# Side-chain replacements in a nanobody against a DUF1579 family protein

The target is a DUF1579 family protein from the FCB group.

Target sequence: MESDLNAAQPPRPGPEHAALAPFIGRWRTSGQVLASGSAPALEIAGVDEYEWLPGGFFLLHRVDVRIGGEPARALEIIGWDAGRGTYFMRSFDDQGNAGEMQARVHADGTWRFAGDTERFTGVFSDGGDTLTGRWERREGDEWLPWMDVHLTKGDG

Starting nanobody, numbered sequentially along the chain: QVQLVESGGGSAQPGGSLRLSCAVSGSIQGILFIGWFRQAPGKQRELVARISTRTGKTNYADSVKGRFTISRDNGWNTVYLQSNSLKPEDSAVYYCNVLKLKYTGYSLEEYWGQGTQVTVSS

This is the structural model for those sequences.
């Protein structure tokens, strides 16, 4: 107990950062933009990849999918905002657009990401090897289903 | 914000032609699809034609295949619907539609124009 060799410890991630771990990996993505009226559904296919940034405080999420055959790509950073008591996600796409969502994980393990007019609800299953989610859009006072996605771990 | 303004509607005789235009402006980055829908009185709005912005692939309703052609200028500032061999059942309000990515690769927005009337006499 008398060691004067104790150096200041670098900050370490806490339980809130560790709660992001289920996202880690390379996921094969499938899904649909749901059919609406006479417009047919648009198929979603591609890859979502999550990795830790150095230090273990932030996820880097790479979106590389096609929606109806059209490329849709983005890079996202996910982290914990202790001041708000919520997660944040900042997104940057390949067309110069940027945005932010807030996120929470519920006690049952359900994740919710929400922006002003869109939200995502996701649930891990199959021992963490599957992530099933639904995007909704806000129309007035209602949230309407818009897109369903199904992510399965491929190489991870 | 995307703004869509249709033009080129009007009256035609059966067998005639009209060229509809959709002027696309505003925040156009991330548009995946631009298309035309139509709605006749008492009917549901239906897809007529849609074009993918990155691949250029087109999709047409069966009722217009071989008669209608969707196209665009080089900058995607205007999208056209060349409507040939018109029939009375083509009478409807024609709407331009955009499906656009917002920022996440998954956040989609949909935009509609105010519509332009096409009337084909019997």
């Amino acid at each position: 107990m008398e060691s004067d060799l104790n150096a200041a410890q670098p900050p370490r991630p806490g339980p809130e950062h560790a709660a992001l771990a289920p996202f880690i990996g390379r996921w094969r993505t499938s899904g649909q933009v749901l059919a609406s009226g006479s417009a047919p559904a648009l198929e979603i296919a591609g890859v979502d990849e999550y990795e830790w940034l150095p230090g273990g405080f932030f996820l880097l999420h790479r979106v590389d999918v096609r929606i109806g055959g059209e490329p849709a790509r983005a890079l996202e950073i996910i982290g914990w905002d202790a001041g708000r008591g919520t997660y944040f996600m900042r997104s940057f796409d390949d067309q110069g657009n940027a945005g932010e969502m807030q996120a929470r994980v519920h006690a049952d393990g359900t994740w919710r990401f929400a922006g002003d007019t869109e939200r995502f609800t996701g649930v891990f299953s199959d021992g963490g090897d599957t992530l099933t989610g639904r995007w909704e859009r806000r129309e007035g006072d209602e949230w309407l289903p818009w897109m369903d996605v199904h992510l399965t771990k491929g190489d991870g | 914000q995307v703004q869509l303004v249709e033009s080129g509607g009007g009256s035609a005789q059966p067998g005639g032609s009209l060229r509809l235009s959709c002027a696309v402006s505003g925040s156009i980055q991330g548009i995946l699809f631009i298309g035309w829908f139509r709605q006749a009185p008492g009917k549901q709005r239906e897809l007529v034609a849609r074009i993918s912005t990155r691949t250029g692939k087109t999709n047409y309703a069966d009722s217009v295949k071989g008669r209608f052609t969707i196209s665009r200028d080089n900058g995607w500032n205007t999208v056209y619907l060349q409507s040939n061999s018109l029939k009375p059942e083509d009478s409807a309000v024609y709407y331009c539609n955009v499906l656009k990515l917002k920022y996440t690769g998954y956040s989609l927005e949909e935009y509609w124009g105010q519509g332009t009337q096409v009337t084909v006499s019997s």

All structures and binding changes described here are computational predictions, not measurements.

## CDR3 and CDR2 at the target's strands

G105R, in the nanobody's CDR3, is a large loss for predicted binding. The original glycine lies lightly against target V63, V65, I67, A72 and A74, whereas the mutant cannot be placed reliably on the target. A long, charged side chain probably fits poorly in this nonpolar patch. The starting design remains the current lead.

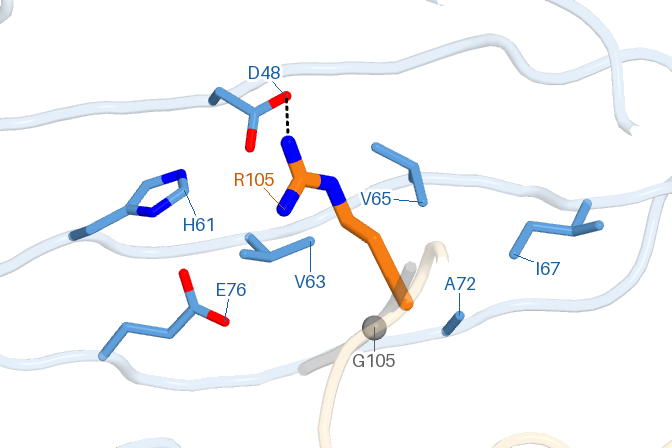
G105R near target V63, V65, I67 and A72, with the old side chain gray, the new one orange and target residues blue. Only one of the repeated predictions is pictured each time, with dashes for its possible hydrogen bonds; the text goes by what most predictions agree on, which may be fewer bonds.

For T104S, the predicted consequence for complex formation is a gain. The threonine only grazes its target neighbors, including E76, M89 and W135, while serine forms a hydrogen bond to E76. Removing the methyl group may let the hydroxyl turn toward the carboxylate. Binder F33 also gains contact with target I67, and this mutant becomes the current lead.

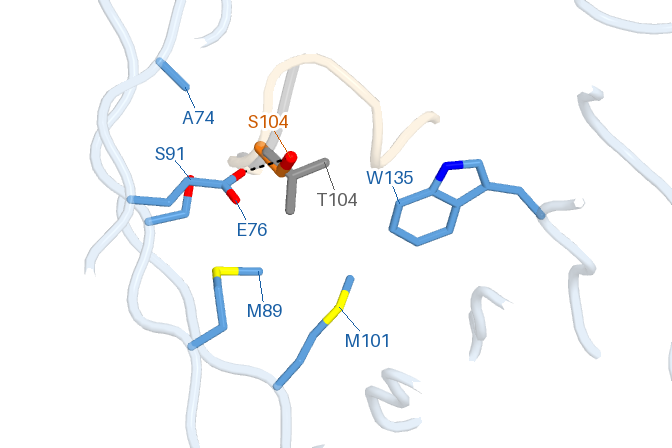
T104S among target E76, M89, S91 and W135.

Between the current lead and the S52N mutant, the lead is predicted to be the far better binder. In CDR2, S52 hydrogen-bonds to target E70, but with asparagine no dependable binding arrangement emerges. Asparagine can also donate hydrogen bonds, so the difficulty may be its greater size or different geometry.

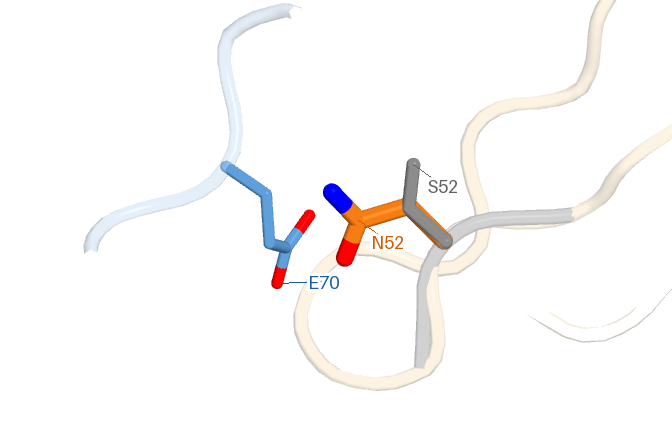
S52N beside target E70, with the mutant laid onto the earlier design's pose.

F33Y with S104P is a large loss for modelled binding. In CDR1, F33 rests against target L42, I67, G68 and E70, and tyrosine keeps only E70. Proline exchanges the hydrogen bond to target E76 for contact with M89, M101 and W135, and the nanobody shifts position. Either replacement could be responsible, and neither is kept.

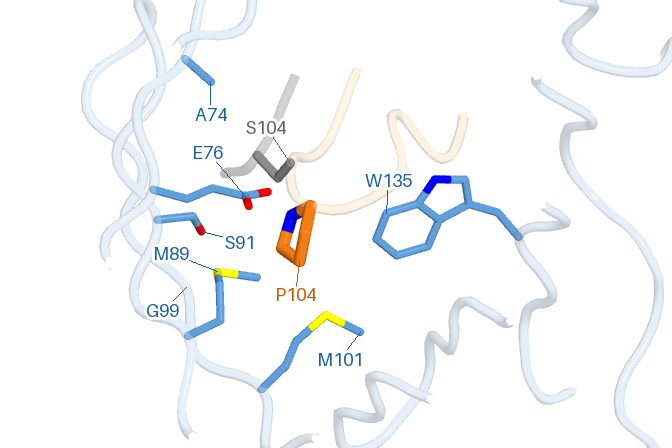
S104P with target E76, M89, M101 and W135.

## The flanks of CDR3

The computed effect of E110Q on complex formation is a loss. Glutamine preserves the contact with target W146 but gives up the salt bridge to R137, and binder T55 also loses its hydrogen bond to target E70. Because glutamine and glutamate are similar in size, the negative charge is probably what matters.

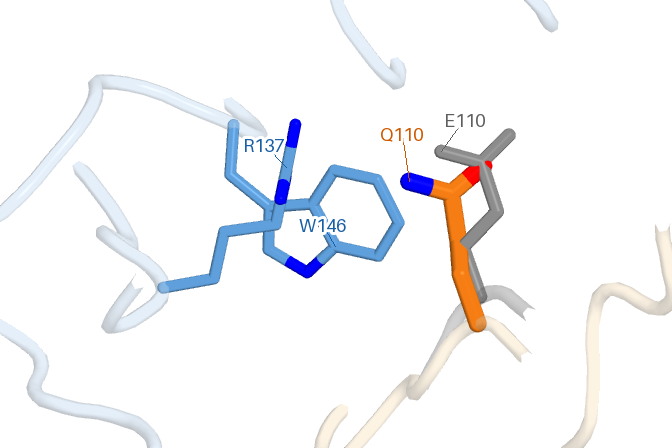
E110Q next to target R137 and W146.

Comparing the L108F mutant with the current lead, the prediction favors the lead. Leucine nestles among target V33, I67, W146 and M147. Phenylalanine loses V33, and binder F33 separates from target I67. A rigid, flat ring seems to match this hydrophobic surface less well than a branched aliphatic chain.

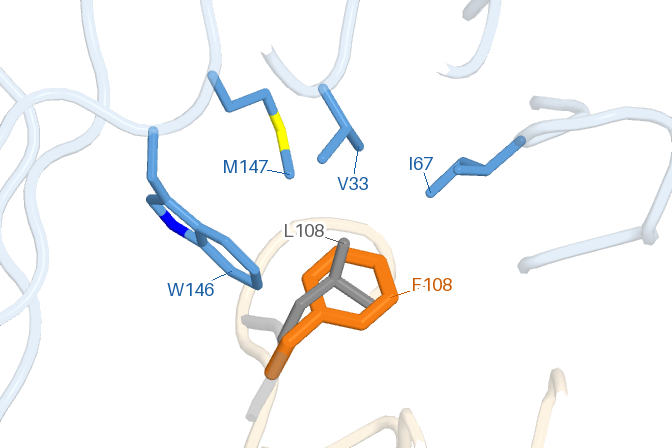
L108F among target V33, I67, W146 and M147.

L108R is a large loss for predicted binding. Arginine retains target V33 and W146 and forms backbone-mediated hydrogen bonds with target L34 and R137, but it leaves I67 and M147 as the nanobody moves. The new polar contacts apparently cannot repay the disrupted hydrophobic packing, and leucine stays.

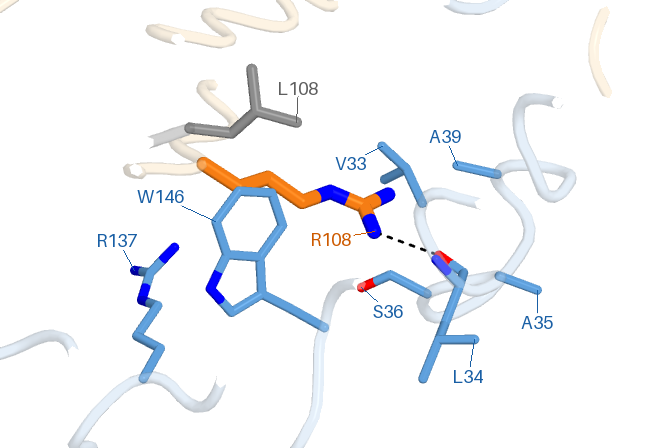
L108R with target V33, L34, R137 and W146.

For L101Y, the expected consequence for binding is a large loss. Tyrosine keeps the leucine's contact with target A72 and also reaches D93. However, binder F33 loses target I67, and binder R54 loses its backbone hydrogen bond to target E70. The larger ring may gain its contact by displacing the neighboring loops.

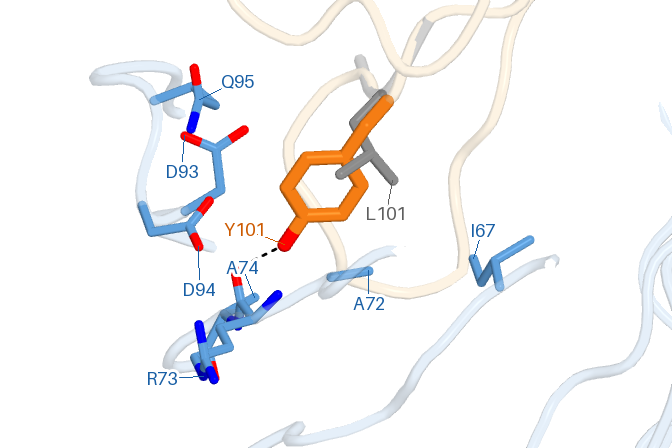
L101Y near target I67, A72 and D93.

## The surfaces around target E70 and E118

Of the current lead and the mutant carrying L32I and T55Y, neither is predicted to bind appreciably better. Isoleucine touches target I67 and E70 just as leucine does, while tyrosine trades a hydrogen bond to E70 for contact with P71. Binder L108 gains a backbone hydrogen bond to target W146 as other contacts lapse. These changes may cancel, and the lead is unchanged.

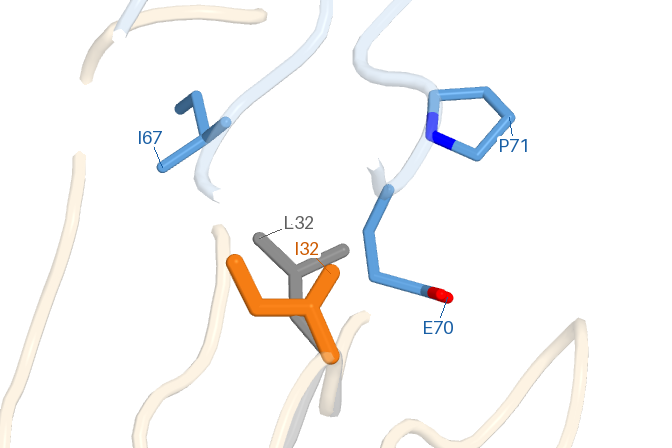
L32I beside target I67, E70 and P71.

L32Y with K102P is a large loss for computed binding. In the lead, L32 lies against target I67 and E70, and K102 forms a hydrogen bond to target T117 and a salt bridge to E118. The mutant yields no trustworthy model of the complex. Proline cannot supply the lysine's charge, although its effect cannot be separated from that of the tyrosine.

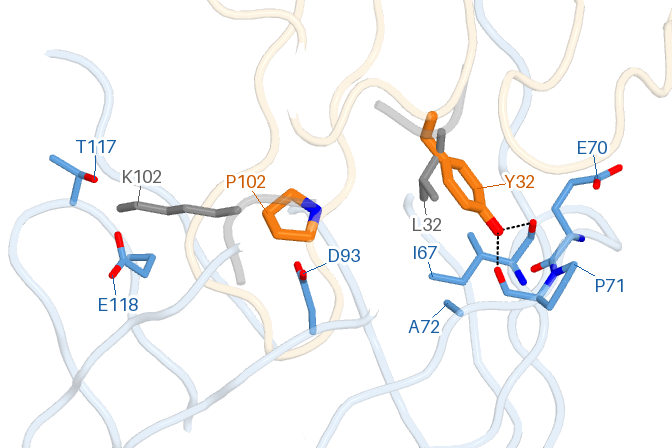
L32Y and K102P with target I67, E70, T117 and E118.

The predicted effect of S107K on complex formation is a loss. Serine only brushes target E118. Lysine makes fuller contact but forms no salt bridge, and binder F33 loses target I67. Placing opposite charges close together does not ensure that they pair, though the local contacts do not fully explain the decline.

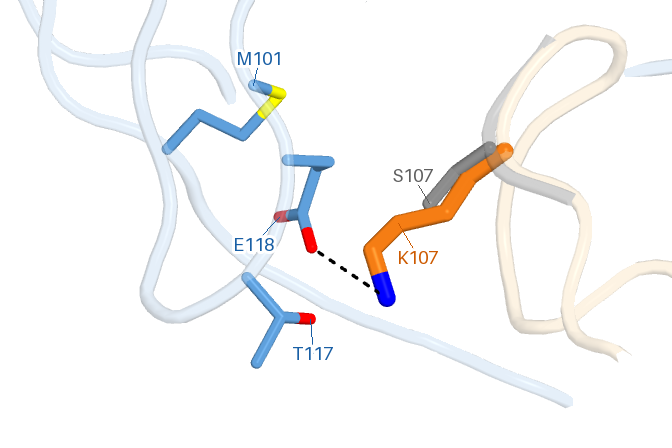
S107K near target M101, T117 and E118.

## The CDR3 tip and the supporting loops

Between the S104I mutant and the current lead, the lead is expected to bind far better. Isoleucine contacts target G99 and M101 but cannot hydrogen-bond to E76. The adjacent binder Y103 also loses its contact with target S91 and its hydrogen bond to E118. Together with the threonine and proline results, this suggests a site suited to a small hydrogen-bond donor.

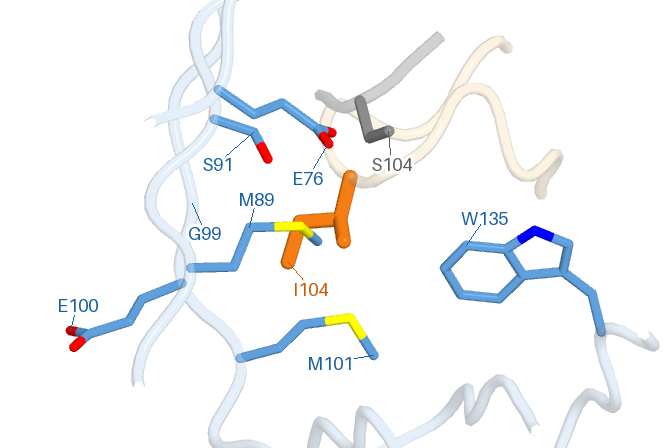
S104I among target E76, S91, G99 and M101.

G105I with L108W is a large loss for predicted binding. In the lead, G105 skims the target patch around V63 and V65, and L108 meets target V33, I67, W146 and M147. The mutant has no reliable placement, so its contacts are unknown. Crowding is plausible at either enlarged position.

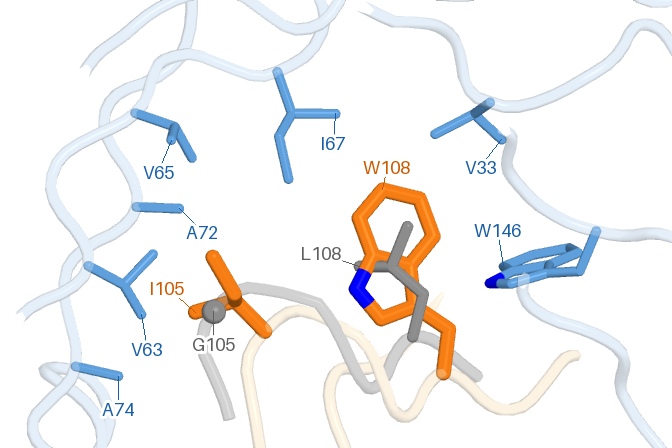
G105I and L108W with target V33, V63, V65, I67 and W146.

For G30L with R50S, the modelled consequence for binding is a large loss. Binder G30 has only glancing contact with target Q95 and N97, as does binder R50 with target L42, yet the mutant gives no well-defined complex. These light contacts do not explain the result. One or both original residues may help maintain loop shape.

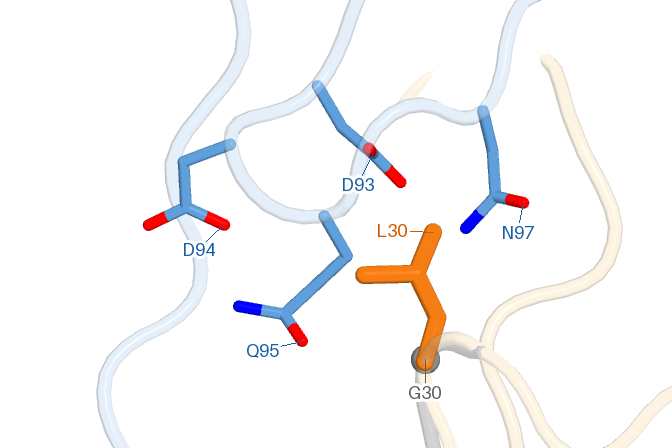
G30L near target Q95 and N97, with the mutant laid onto the earlier design's pose.

Of the current lead and the mutant carrying I34L and G105P, the better predicted binder is the mutant. Binder position 34 makes no persistent target contact before or after. Proline settles against target V63, V65, A72 and R73, a surface that glycine scarcely reaches. Its compact ring may fill the space and steady the loop where arginine, and perhaps isoleucine, cannot fit. An indirect contribution from I34L remains possible, and both replacements are carried forward.

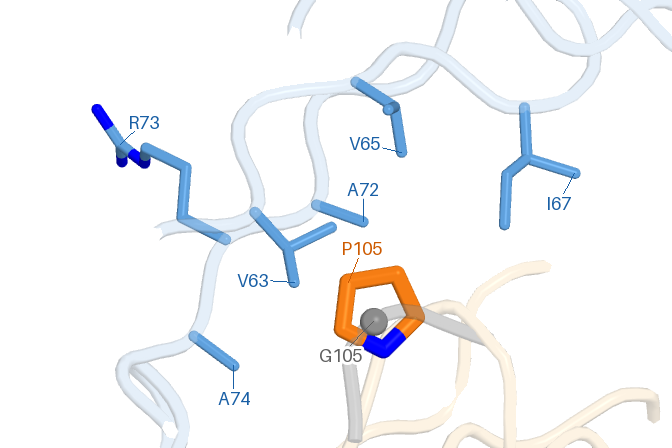
G105P with target V63, V65, A72 and R73.

## CDR2 and target E70

S52H is a large loss for predicted binding. Serine touches target E70 and hydrogen-bonds to it, whereas histidine bonds to the backbone of target G68. The nanobody shifts, and although binder R54 gains a salt bridge to E70, binder L32 and F33 lose contacts along target I67, G68 and E70. The ring is probably too large for the original arrangement.

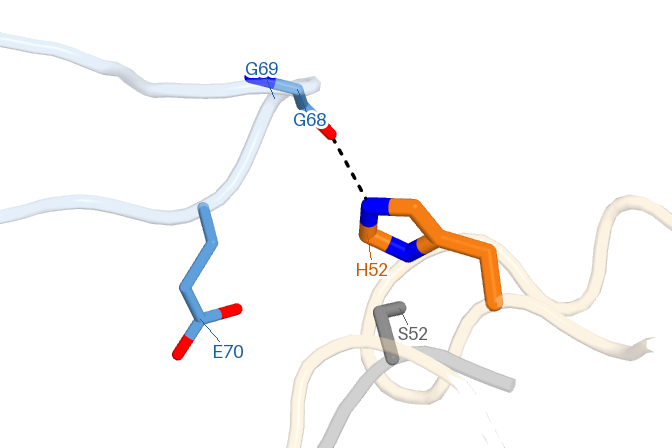
S52H beside target G68, G69 and E70.

The computed effect of S52I with K102R on complex formation is a large loss. Arginine preserves the lysine's interactions with target T117 and E118. Isoleucine touches target E70 without hydrogen bonding, and binder F33 and T55 lose interactions with that glutamate. This pattern points toward position 52, although K102R is not tested alone. Neither replacement is kept.

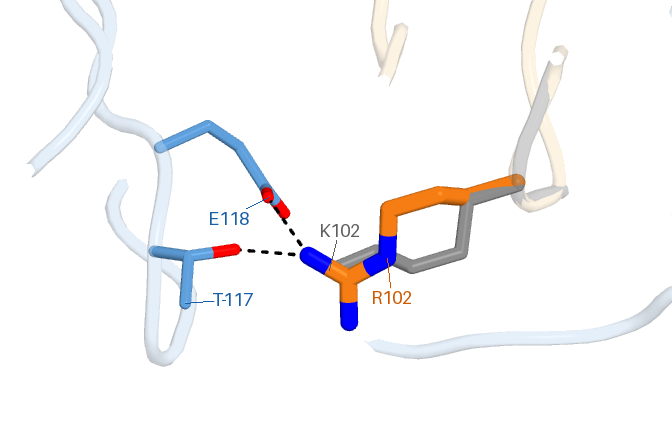
K102R next to target T117 and E118.

Comparing the T53N mutant with the current lead, the prediction favors the mutant. Threonine hardly reaches target E70, while asparagine engages it through a backbone hydrogen bond. Binder Q29 gains a backbone hydrogen bond to target N97, and binder L101 gains contact with target A72 and D93, suggesting a small adjustment of the loops. Binder S52 no longer contacts E70, so its small size may matter more than its hydrogen bond. T53N is carried forward.

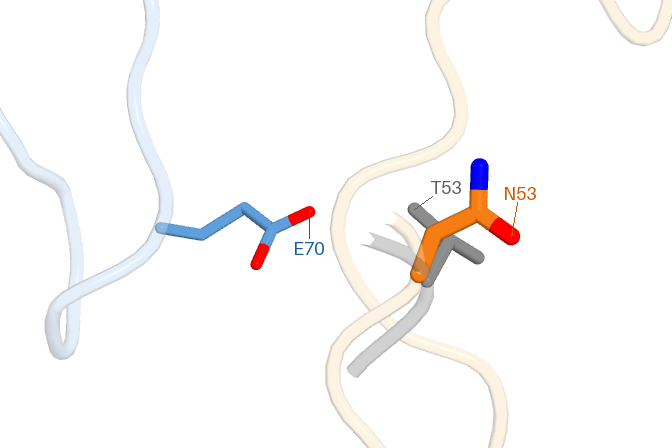
T53N beside target E70.

## The interface as a whole

The best design carries I34L, T53N, T104S and G105P. It is predicted to bind far better than the starting nanobody, and its interface is modelled with confidence.

Final sequence: QVQLVESGGGSAQPGGSLRLSCAVSGSIQGILFLGWFRQAPGKQRELVARISNRTGKTNYADSVKGRFTISRDNGWNTVYLQSNSLKPEDSAVYYCNVLKLKYSPYSLEEYWGQGTQVTVSS

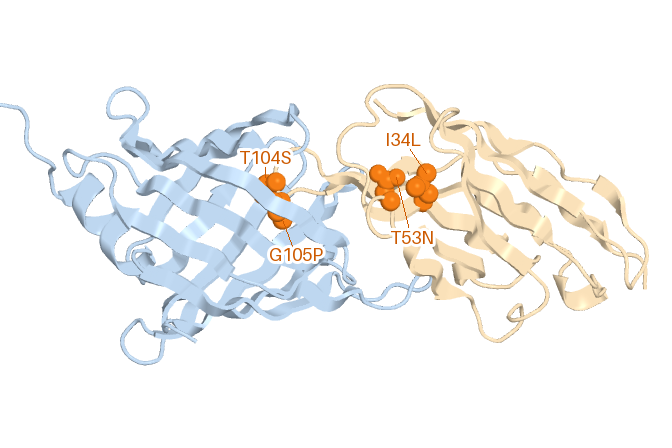
The final complex, with the target pale blue, the binder pale orange and side chains that differ from the start as orange spheres.

The predictions favor a CDR3 that combines close nonpolar packing with specific polar pairings. Binder P105 covers target V63 and V65, L108 meets target I67, W146 and M147, and L101 rests on target A72. Binder Y103 and Y106, which are never varied, make broad contacts and hydrogen-bond to target E118 and D48, respectively. The favored polar partners are a small hydroxyl side chain at 104 for target E76, a negative charge at 110 for target R137, and probably a positive charge at 102 for target E118.

Around target I67 and E70, the predictions favor hydrophobic binder residues at 32 and 33, serine at 52, and asparagine at 53 in a CDR2 that holds E70 largely through backbone hydrogen bonds. They disfavor larger side chains at 52 and 104, the aromatic replacements tried at 101 and 108, and long, positively charged residues at 105, 107 and 108. On this target, a new local contact seldom improves predicted binding when it comes at the cost of CDR1 packing against target I67.